# Design review: a minibinder against an S-adenosyl-L-methionine methyltransferase

The binder covers a surface made mostly of loops, with some helix and strand, on an S-adenosyl-L-methionine methyltransferase from Pseudomonadota. Aspartates and glutamates lie across this patch, among prolines, phenylalanines and small residues. The 70-residue minibinder meets it with its first two helices. All structures and binding outcomes here are computed predictions, not measurements.

Target sequence: MSRLDSMIRRLEAQRACLAAATEKVGALPGSFLELGLGNGRTYDHLRELAPDREIFVFERNPAAHPACTPSDEFLIEGDFTTTLAQKKGQLEASAVLAHCDIGSGVKERDLELARAISTDLDALLCDGAVVISDQVFDRKNWRPLSVPKTVEPGRYFMYLKV

Starting binder sequence: MTRREQIKVMESVLFEIRKFFRRNGLKGFNNKVRLRLRLRAMEYIDENPDASASDIKEFMYKALRELLAE

In silico complex, binder last:
């Protein structure tokens, strides 16, 4: 598989999982969290899927085009291990959907990051929230959900907070 | 009412206000006003752990009116 083909499959997985998660949360009250802005493609897509939702974006090094970047009030710049904890006073239990796009391509480092942020991310989620992630999370209160059939197994992960 | 339930009420109110303003083409509920309302509501919940859903809604609509009058 070429690097171009791999990117296409990743983007297809993201689009499919974001759509499925947005549909699953339905009318459940809550904000959305986007961990990792990148070039803003998934944030931009979430705005289209859920125009009435607040979307809080966590990003270490914002570098997306301005049209695909949230306003300053919704852009939380810094290391996830710091900023998730800092936002508890404002965002505790308020999110109904979280998308984690946190992978660096180094498997061990990515797993370590997922473990390190797991508790602080969970604290921002309401009961019944859906998590979509490029990384595996191992939390007893997050039940795995099936990803859409078009998503290659192990490429993306979905969870329901119970 | 638990804290998590109170926060759910807050989110429901924020969502309904945003929908109302968007549907009617109204501009007053911008990002700054919304985040200030969220902050006030969270502080109210912290200070009033026994607040009912109607207490939270009443507080938030009163706070919204004050914010829009600024």
């Amino acid at each position: 598989m070429s690097r171009l083909d791999s990117m296409i499959r990743r983007l297809e997985a993201q689009r499919a999982c974001l759509a499925a998660a947005t549909e699953k949360v339905g009318a459940l009250p809550g904000s959305f969290l986007e961990l990792g802005l990148g070039n803003g493609r998934t944030y931009d897509h979430l705005r289209e899927l859920a125009p009435d939702r607040e979307i809080f974006v966590f990003e270490r090094n914002p570098a997306a085009h301005p049209a695909c970047t949230p306003s300053d009030e919704f852009l939380i710049e810094g290391d996830f291990t710091t900023t998730l904890a800092q936002k508890k006073g404002q965002l505790e239990a308020s999110a109904v959907l979280a998308h984690c796009d946190i992978g660096s391509g180094v498997k061990e480092r990515d797993l370590e990051l997922a473990r390190a942020i797991s508790t602080d991310l969970d604290a921002l989620l309401c009961d019944g929230a859906v998590v979509i992630s490029d990384q595996v999370f191992d939390r007893k209160n997050w039940r795995p959900l099936s990803v859409p059939k078009t998503v290659e197994p192990g490429r993306y992960f979905m969870y329901l907070k119970v | 009412m638990t804290r998590r339930e109170q926060i759910k009420v807050m989110e429901s109110v924020l969502f309904e206000i945003r929908k109302f303003f968007r549907r009617n083409g109204l501009k007053g509920f911008n990002n700054k006003v919304r985040l200030r309302l969220r902050l006030r509501a969270m502080e109210y919940i912290d200070e009033n752990p026994d607040a009912s859903a109607s207490d939270i809604k009443e507080f938030m609509y009163k706070a919204l009116r004050e914010l829009l009058a600024e």

Each step makes substitutions in the running best, which is initially the starting binder.

## Step 1: N31E

N31E, when placed in the running best, shifts predicted binding favorably. On binder helix 2, Asn31 hydrogen-bonds to target Ser71 and rests against Glu73 and Phe74. Glutamate keeps the hydrogen bond and the Phe74 contact, but brings a negative charge near target Glu73. Elsewhere, binder Met42 now meets target Gln90. Given the added repulsion, the contacts do not clearly explain the gain. N31E is carried forward.

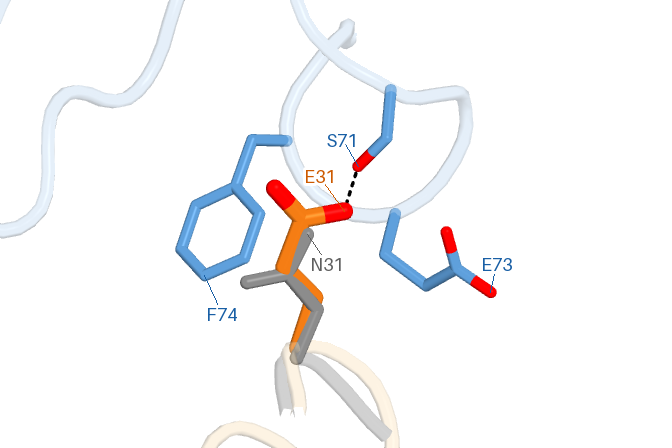
N31E, with the old side chain in gray, the new one in orange, and target Ser71, Glu73 and Phe74 in blue. Dashes in these pictures mark polar contacts in a single prediction; the text follows the consensus of the predictions, so the two can differ.

## Step 2: R3K, R18I and R38K

Once R3K, R18I and R38K are made, the binder is predicted to hold the target far more loosely. In the running best, binder Arg3 forms a salt bridge with target Glu92, and binder Arg18 hydrogen-bonds to the target backbone at Pro51 and Asp52. On helix 2, binder Arg38 pairs with target Glu54. Lysine keeps the charge but lacks arginine's broad hydrogen-bonding group, and an isoleucine side chain donates no hydrogen bonds. The variant cannot be placed reliably on the target, and no single substitution can be blamed. The running best stands.

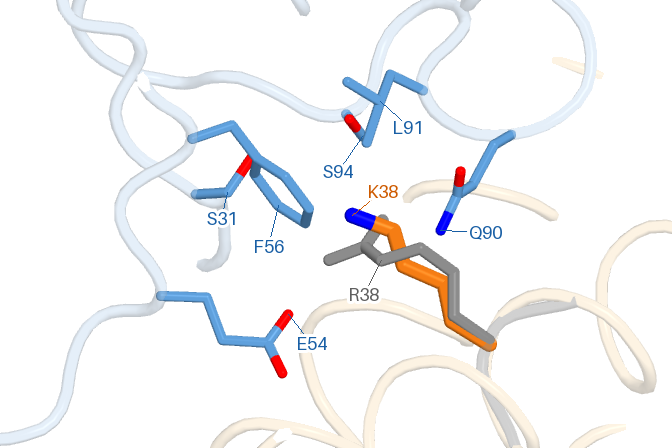
R38K, laid onto the earlier design's pose, near target Glu54, Phe56, Gln90 and Leu91.

## Step 3: R4K, E11A and E31Q

The prediction for R4K, E11A and E31Q reads: probably a far worse binder. On helix 1, binder Arg4 pairs with target Asp127 and hydrogen-bonds to the Leu125 backbone, while binder Glu11 lies against target Pro29, Gly30 and Ser94. Binder Glu31 supplies the hydrogen bond to target Ser71. With no trustworthy structure for the variant, the three effects cannot be separated, and the set is dropped.

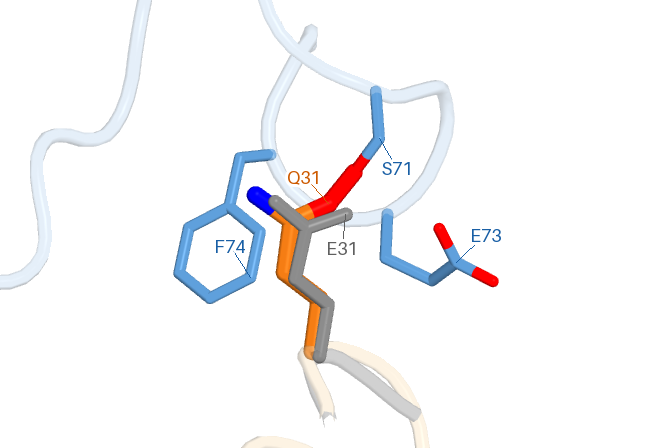
E31Q beside target Ser71, Glu73 and Phe74.

## Step 4: E11Y, R18N and L35I

Predicted affinity after E11Y, R18N and L35I stands far below that of the running best. Tyrosine adds bulk where binder Glu11 faces target Pro29 and Gly30, and asparagine shortens the reach of binder position 18. Isoleucine moves the branch point of binder Leu35, which sits on helix 2 against target Phe56, Glu73 and Phe74. Any of these could spoil the fit, but the variant's placement is too uncertain to say which. None is kept.

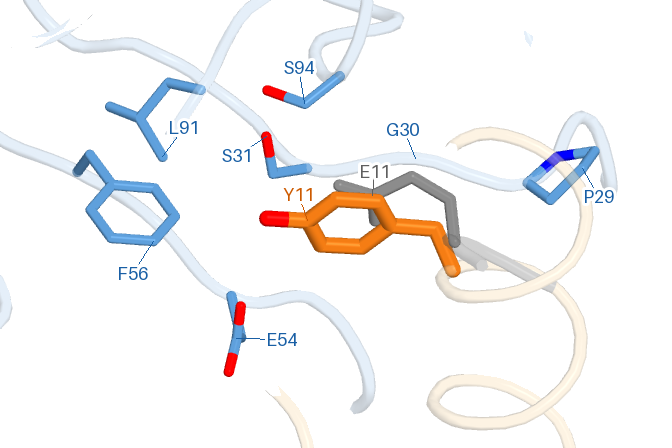
E11Y among target Pro29, Gly30, Ser31, Glu54 and Ser94.

## Step 5: R18W

R18W, when placed in the running best, shifts modelled binding sharply for the worse. Binder Arg18 reaches from helix 1 to the backbone of target Pro51 and Asp52, despite the nearby positive charge of target Arg47. The tryptophan variant has no dependable binding arrangement. Since this substitution comes alone, it suggests that the acidic loop suits a flexible, positive hydrogen-bond donor better than a bulky ring. Arg18 stays in the binder.

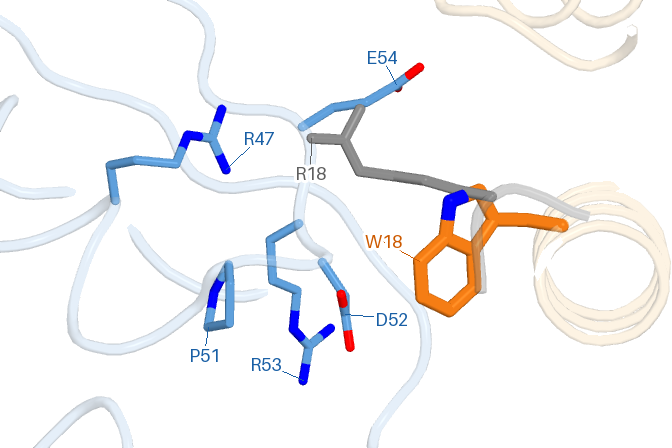
R18W with target Arg47, Pro51, Asp52, Arg53 and Glu54.

## Step 6: K32H

Once K32H is made, the binder is expected to bind about as before. Binder Lys32, on helix 2, only grazes target Glu73. Histidine hydrogen-bonds to that residue, including through the backbone, while binder Met42 loses its contact with target Gln90. The gain and loss may cancel, or the new bonds may be worth little in competition with water. The running best keeps its lysine.

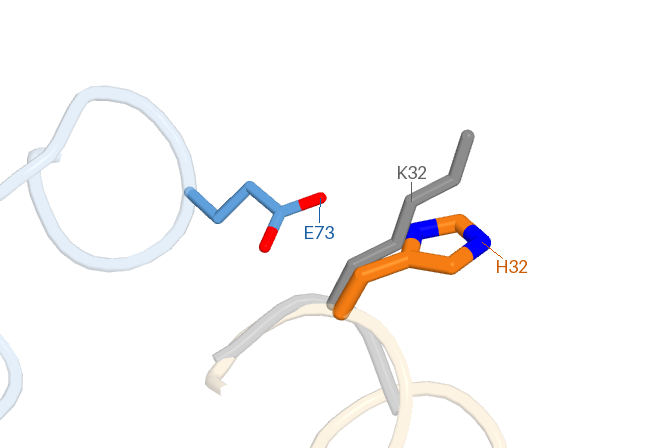
K32H next to target Glu73.

## Step 7: E11R and L35A

For E11R with L35A, the computed verdict is probably a much worse binder. Arginine reverses the charge and lengthens the side chain facing target Pro29, Gly30 and Ser94. Alanine removes most of the nonpolar surface that binder Leu35 offers to target Phe56 and Phe74. Either crowding or lost hydrophobic contact is plausible, but no reliable complex emerges to distinguish them. Both substitutions are discarded.

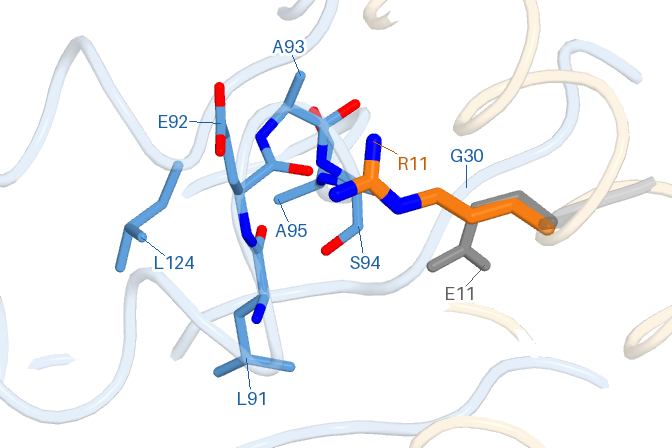
E11R, laid onto the earlier design's pose, near target Gly30, Leu91, Glu92, Ala93 and Ser94.

## Step 8: R38V

Computed affinity after R38V falls far below that of the running best. Binder Arg38 forms a salt bridge with target Glu54 and stretches along Phe56, Gln90 and Leu91. Valine is uncharged and probably too short to span this patch, and its beta branch is also less comfortable in a helix. The variant finds no convincing position on the target and is set aside.

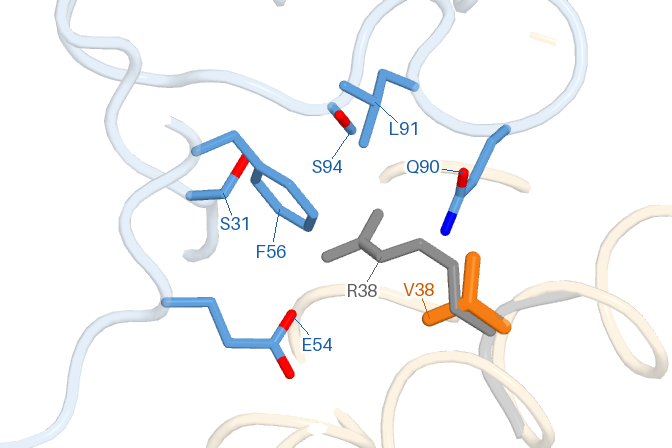
R38V, overlaid on the earlier design's pose, with target Glu54, Phe56, Gln90 and Leu91.

## Step 9: R4V and R38D

R4V and R38D, when placed in the running best, give a large unfavorable shift in predicted binding. Valine cannot reproduce the polar bonds from binder Arg4 to target Leu125 and Asp127. Aspartate at binder position 38 puts a short, negative side chain where arginine pairs with target Glu54. The result fits step 8, although R4V may also contribute and the bound geometry is unresolved. Both arginines remain.

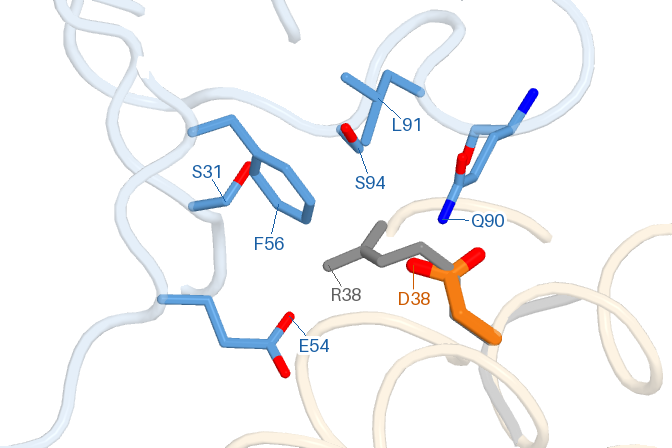
R38D, laid onto the earlier design's pose, near target Glu54, Phe56, Leu91 and Ser94.

## Step 10: K8M

Once K8M is made, the binder is predicted to hold the target far more tightly. Binder Lys8, on helix 1, merely brushes target Pro29, whereas methionine settles against target Ser94 and Cys126. A flexible, nonpolar chain can probably fill this spot without the cost of stripping water from a charge.

Other contacts adjust as well. Binder Glu11 gains hydrogen bonds to target Ser31, and binder Lys32 closes on target Glu73. Contacts lapse between binder Leu35 and target Phe74 and between binder Arg38 and target Gln90, as does the hydrogen bond from binder Arg18 to the target's Asp52 backbone. K8M is carried forward.

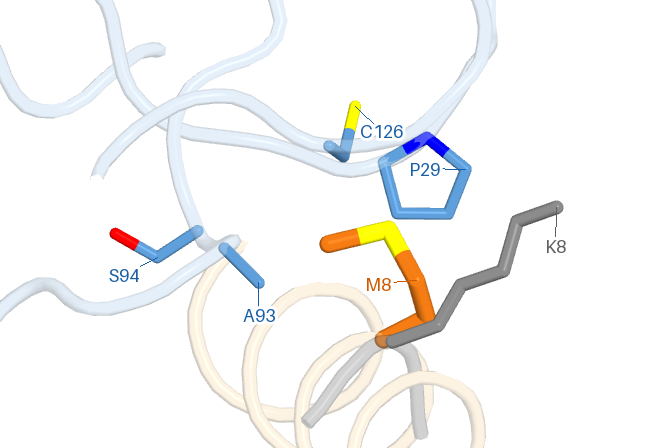
K8M among target Pro29, Ala93, Ser94 and Cys126.

## Step 11: R23A, L26E and L39F

The prediction for R23A, L26E and L39F reads: probably a better binder. Binder Arg23, on helix 1, only skims target Asp52, and alanine makes no lasting contact. Binder loop position 26 has no steady partner before or after. On helix 2, phenylalanine takes over leucine's contact with target Gln90, perhaps offering it a broader face.

Binder Arg22 now leans on target Asp52 and binder Leu35 regains target Phe74, while binder Glu11 loses its bonds to target Ser31 and binder Arg38 leaves target Leu91. The gain belongs to the substitutions as a group, and all three are carried forward.

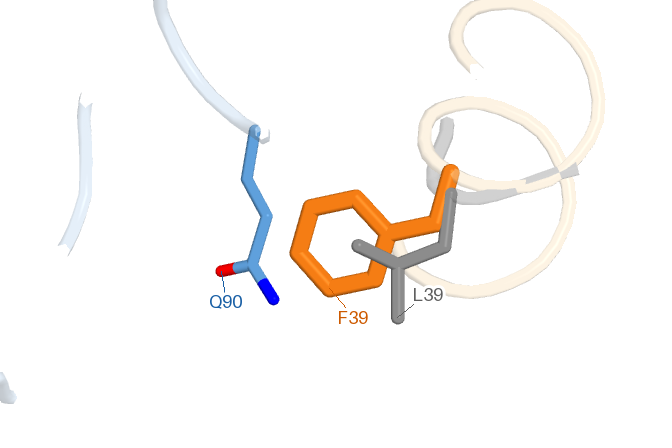
L39F beside target Gln90.

## Step 12: R22L and F29K

Modelled affinity after R22L and F29K stands far below that of the running best. Binder Arg22, on helix 1, forms a salt bridge with target Asp52 and a hydrogen bond to the Pro51 backbone. Leucine still touches both residues but makes neither polar bond, and a salt bridge gained between binder Arg38 and target Glu54 does not rescue the design. Binder loop position 29 has no stable target contact in either form, though losing its ring could affect the fold. The pair is dropped.

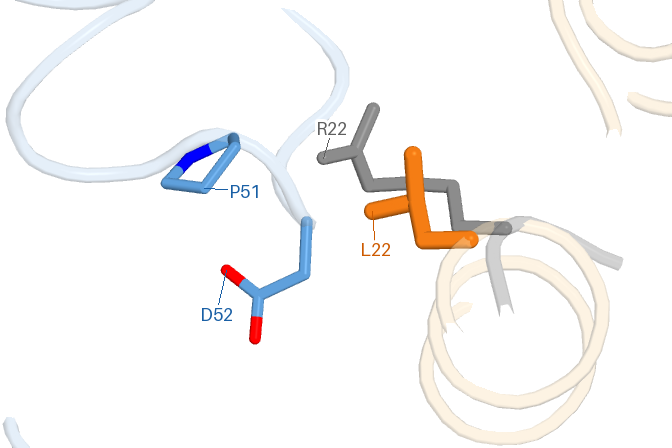
R22L beside target Pro51 and Asp52.

## Step 13: F15D

F15D, when placed in the running best, shifts expected binding strongly for the worse. Binder Phe15, on helix 1, lies across target Asp52 and Arg53. Aspartate might in principle pair with that arginine, but the variant yields no credible complex. Loss of the ring's surface and repulsion from target Asp52 are both plausible causes. The phenylalanine stays.

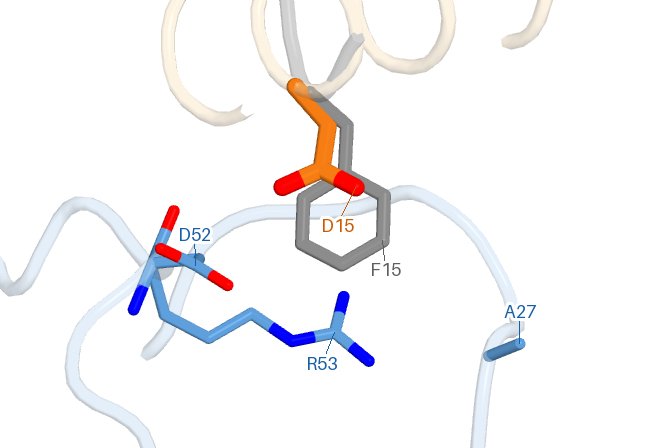
F15D, overlaid on the earlier design's pose, with target Ala27, Asp52 and Arg53.

## Step 14: R34L

Once R34L is made, the modelled binder holds the target much more loosely. Binder Arg34, on helix 2, lies against target Glu54 and forms a salt bridge with it, whereas leucine hardly reaches it. Binder Glu11 also ends up close to the same target carboxylate. Exchanging an attraction for a repulsion probably accounts for much of the loss, and the arginine is retained.

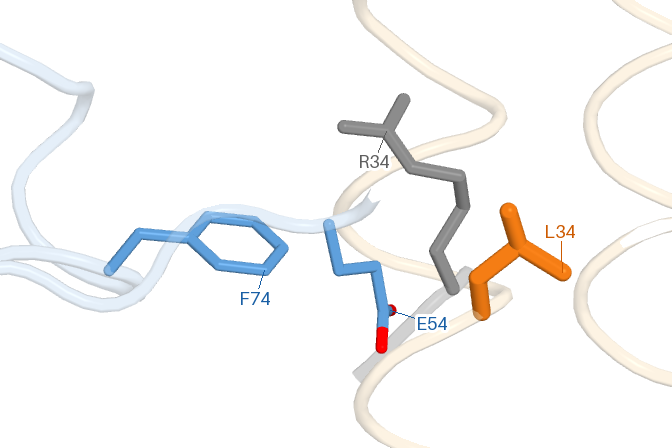
R34L with target Glu54 and Phe74.

## Step 15: K32L

For K32L, the computed verdict is probably a far worse binder. Binder Lys32 now rests against target Glu73, and the leucine variant cannot be positioned with any certainty. Histidine is tolerated here in step 6, albeit in an earlier design, so the position may need a polar partner for the carboxylate more than it needs lysine specifically. The running best is unchanged.

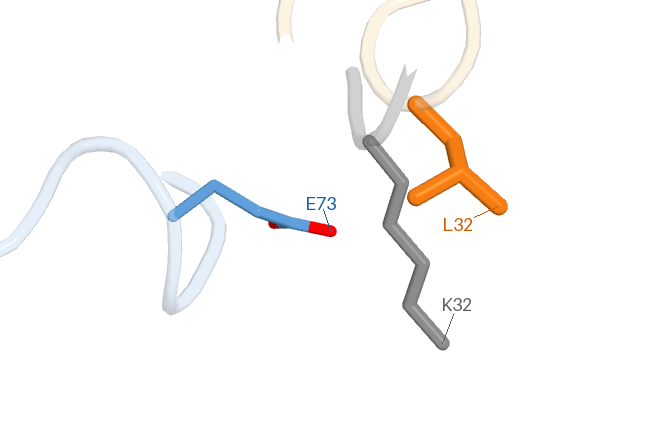
K32L next to target Glu73.

## Step 16: R22L and N24R

Predicted affinity after R22L and N24R lies far below that of the running best. Leucine again touches target Pro51 and Asp52 without arginine's polar bonds. Binder position 24, on helix 1, has no persistent target contact with either side chain. As in step 12, binder Arg34 loses its close fit against target Glu54, and here binder Met8 also leaves target Ser94. The two steps point to their shared R22L, although it is never tested alone. Neither substitution is kept.

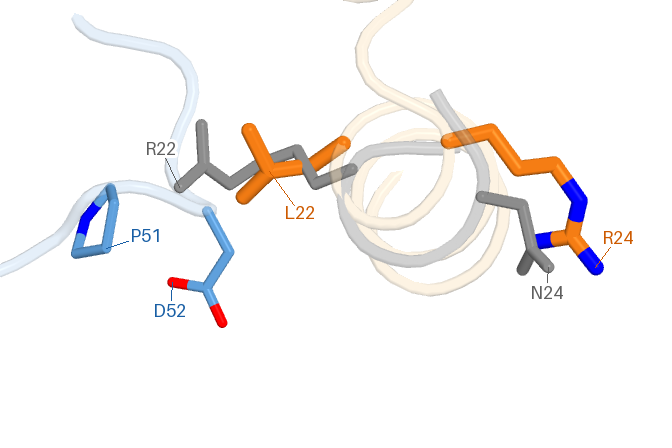
R22L and N24R, with target Pro51 and Asp52.

## Step 17: F39Y

F39Y, when placed in the running best, shifts predicted binding unfavorably. Both rings meet target Gln90, and the added hydroxyl finds no hydrogen bond on the target. Elsewhere, binder Glu31 recovers its bond to target Ser71 along with its closeness to the negative Glu73. The hydroxyl may carry a desolvation cost, but the contacts do not settle the cause. Phenylalanine is retained.

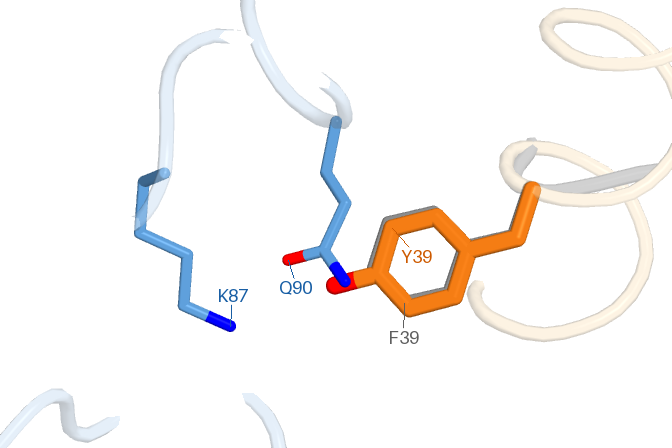
F39Y with target Lys87 and Gln90.

## Step 18: E11A and I17L

Once E11A and I17L are made, the binder is expected to bind more tightly. Binder Glu11 presses against target Pro29, Gly30 and Ser94, while alanine only lightly touches the first two. Its helix 1 neighbors gain contacts: binder Ile7 meets target Glu92, and binder Met8 and Phe15 meet target Pro29, although the methionine leaves target Ser94.

A smaller, neutral side chain may let the helix seat better. Binder position 17 makes no steady target contact, but I17L could act through the fold, so neither substitution earns the credit alone. The result also suggests that E11A need not be the cause of the loss in step 3. Both substitutions are carried forward.

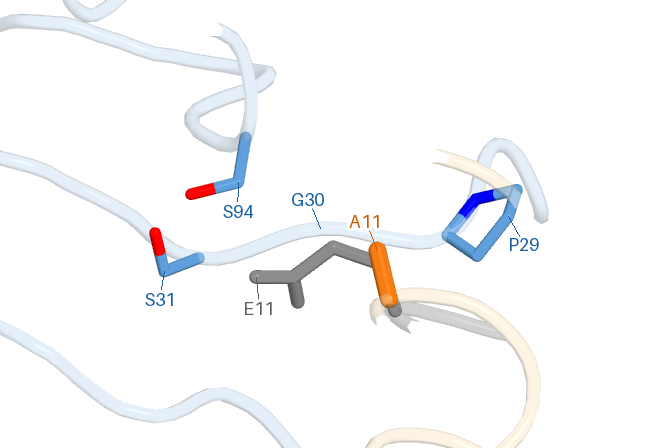
E11A facing target Pro29, Gly30, Ser31 and Ser94.

## The final design

The overall best is the design from step 18, carrying K8M, E11A, I17L, R23A, L26E, N31E and L39F. It is predicted to bind far better than the starting binder, and its interface is modelled with confidence.

Final binder sequence: MTRREQIMVMASVLFELRKFFRANGEKGFNEKVRLRLRFRAMEYIDENPDASASDIKEFMYKALRELLAE

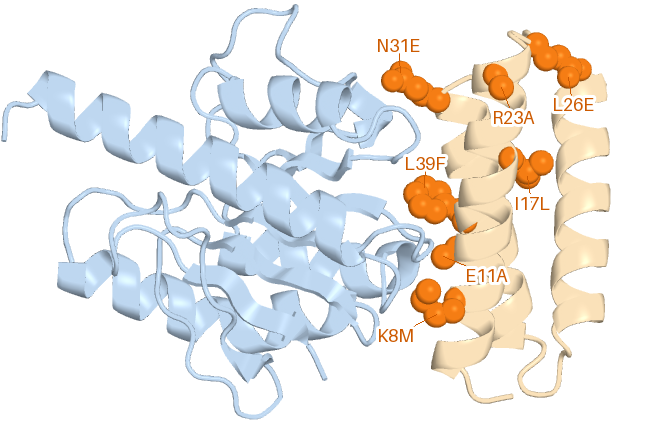
The whole final complex, with the target in pale blue, the binder in pale orange and the side chains that differ from the start as orange spheres.

## What this target wants from a binder

The predictions favor arginines facing the target's acidic loops. In the final model, binder Arg18 and Arg34 pair with target Glu54, while binder Arg38 lies along target Phe56 and Leu91 and hydrogen-bonds to Ser94. A lone hydrophobic replacement at any of these binder positions sharply lowers predicted binding. Binder Arg22, Arg3 and Arg4 pair with target Asp52, Glu92 and Asp127, respectively. They also look worth keeping, especially Arg22, though the evidence comes from combined substitutions.

Among these charges, the predictions favor nonpolar side chains: binder Met8 against target Pro29 and Cys126, binder Phe15 across target Pro29, Asp52 and Arg53, and phenylalanine over tyrosine at binder position 39. Binder Ile7 and Leu35 add further nonpolar contact, though neither is tested alone. Near target Ser71 and Glu73, the preference is polar, with glutamate at binder position 31 and lysine or histidine at 32. A small residue appears sufficient at binder position 11.

The predictions disfavor trading the binder's interface arginines for hydrophobic residues, placing aspartate at its position 15, or placing leucine at 32. Large residues at binder position 11 also warrant caution, since they appear only in combinations predicted to bind far worse.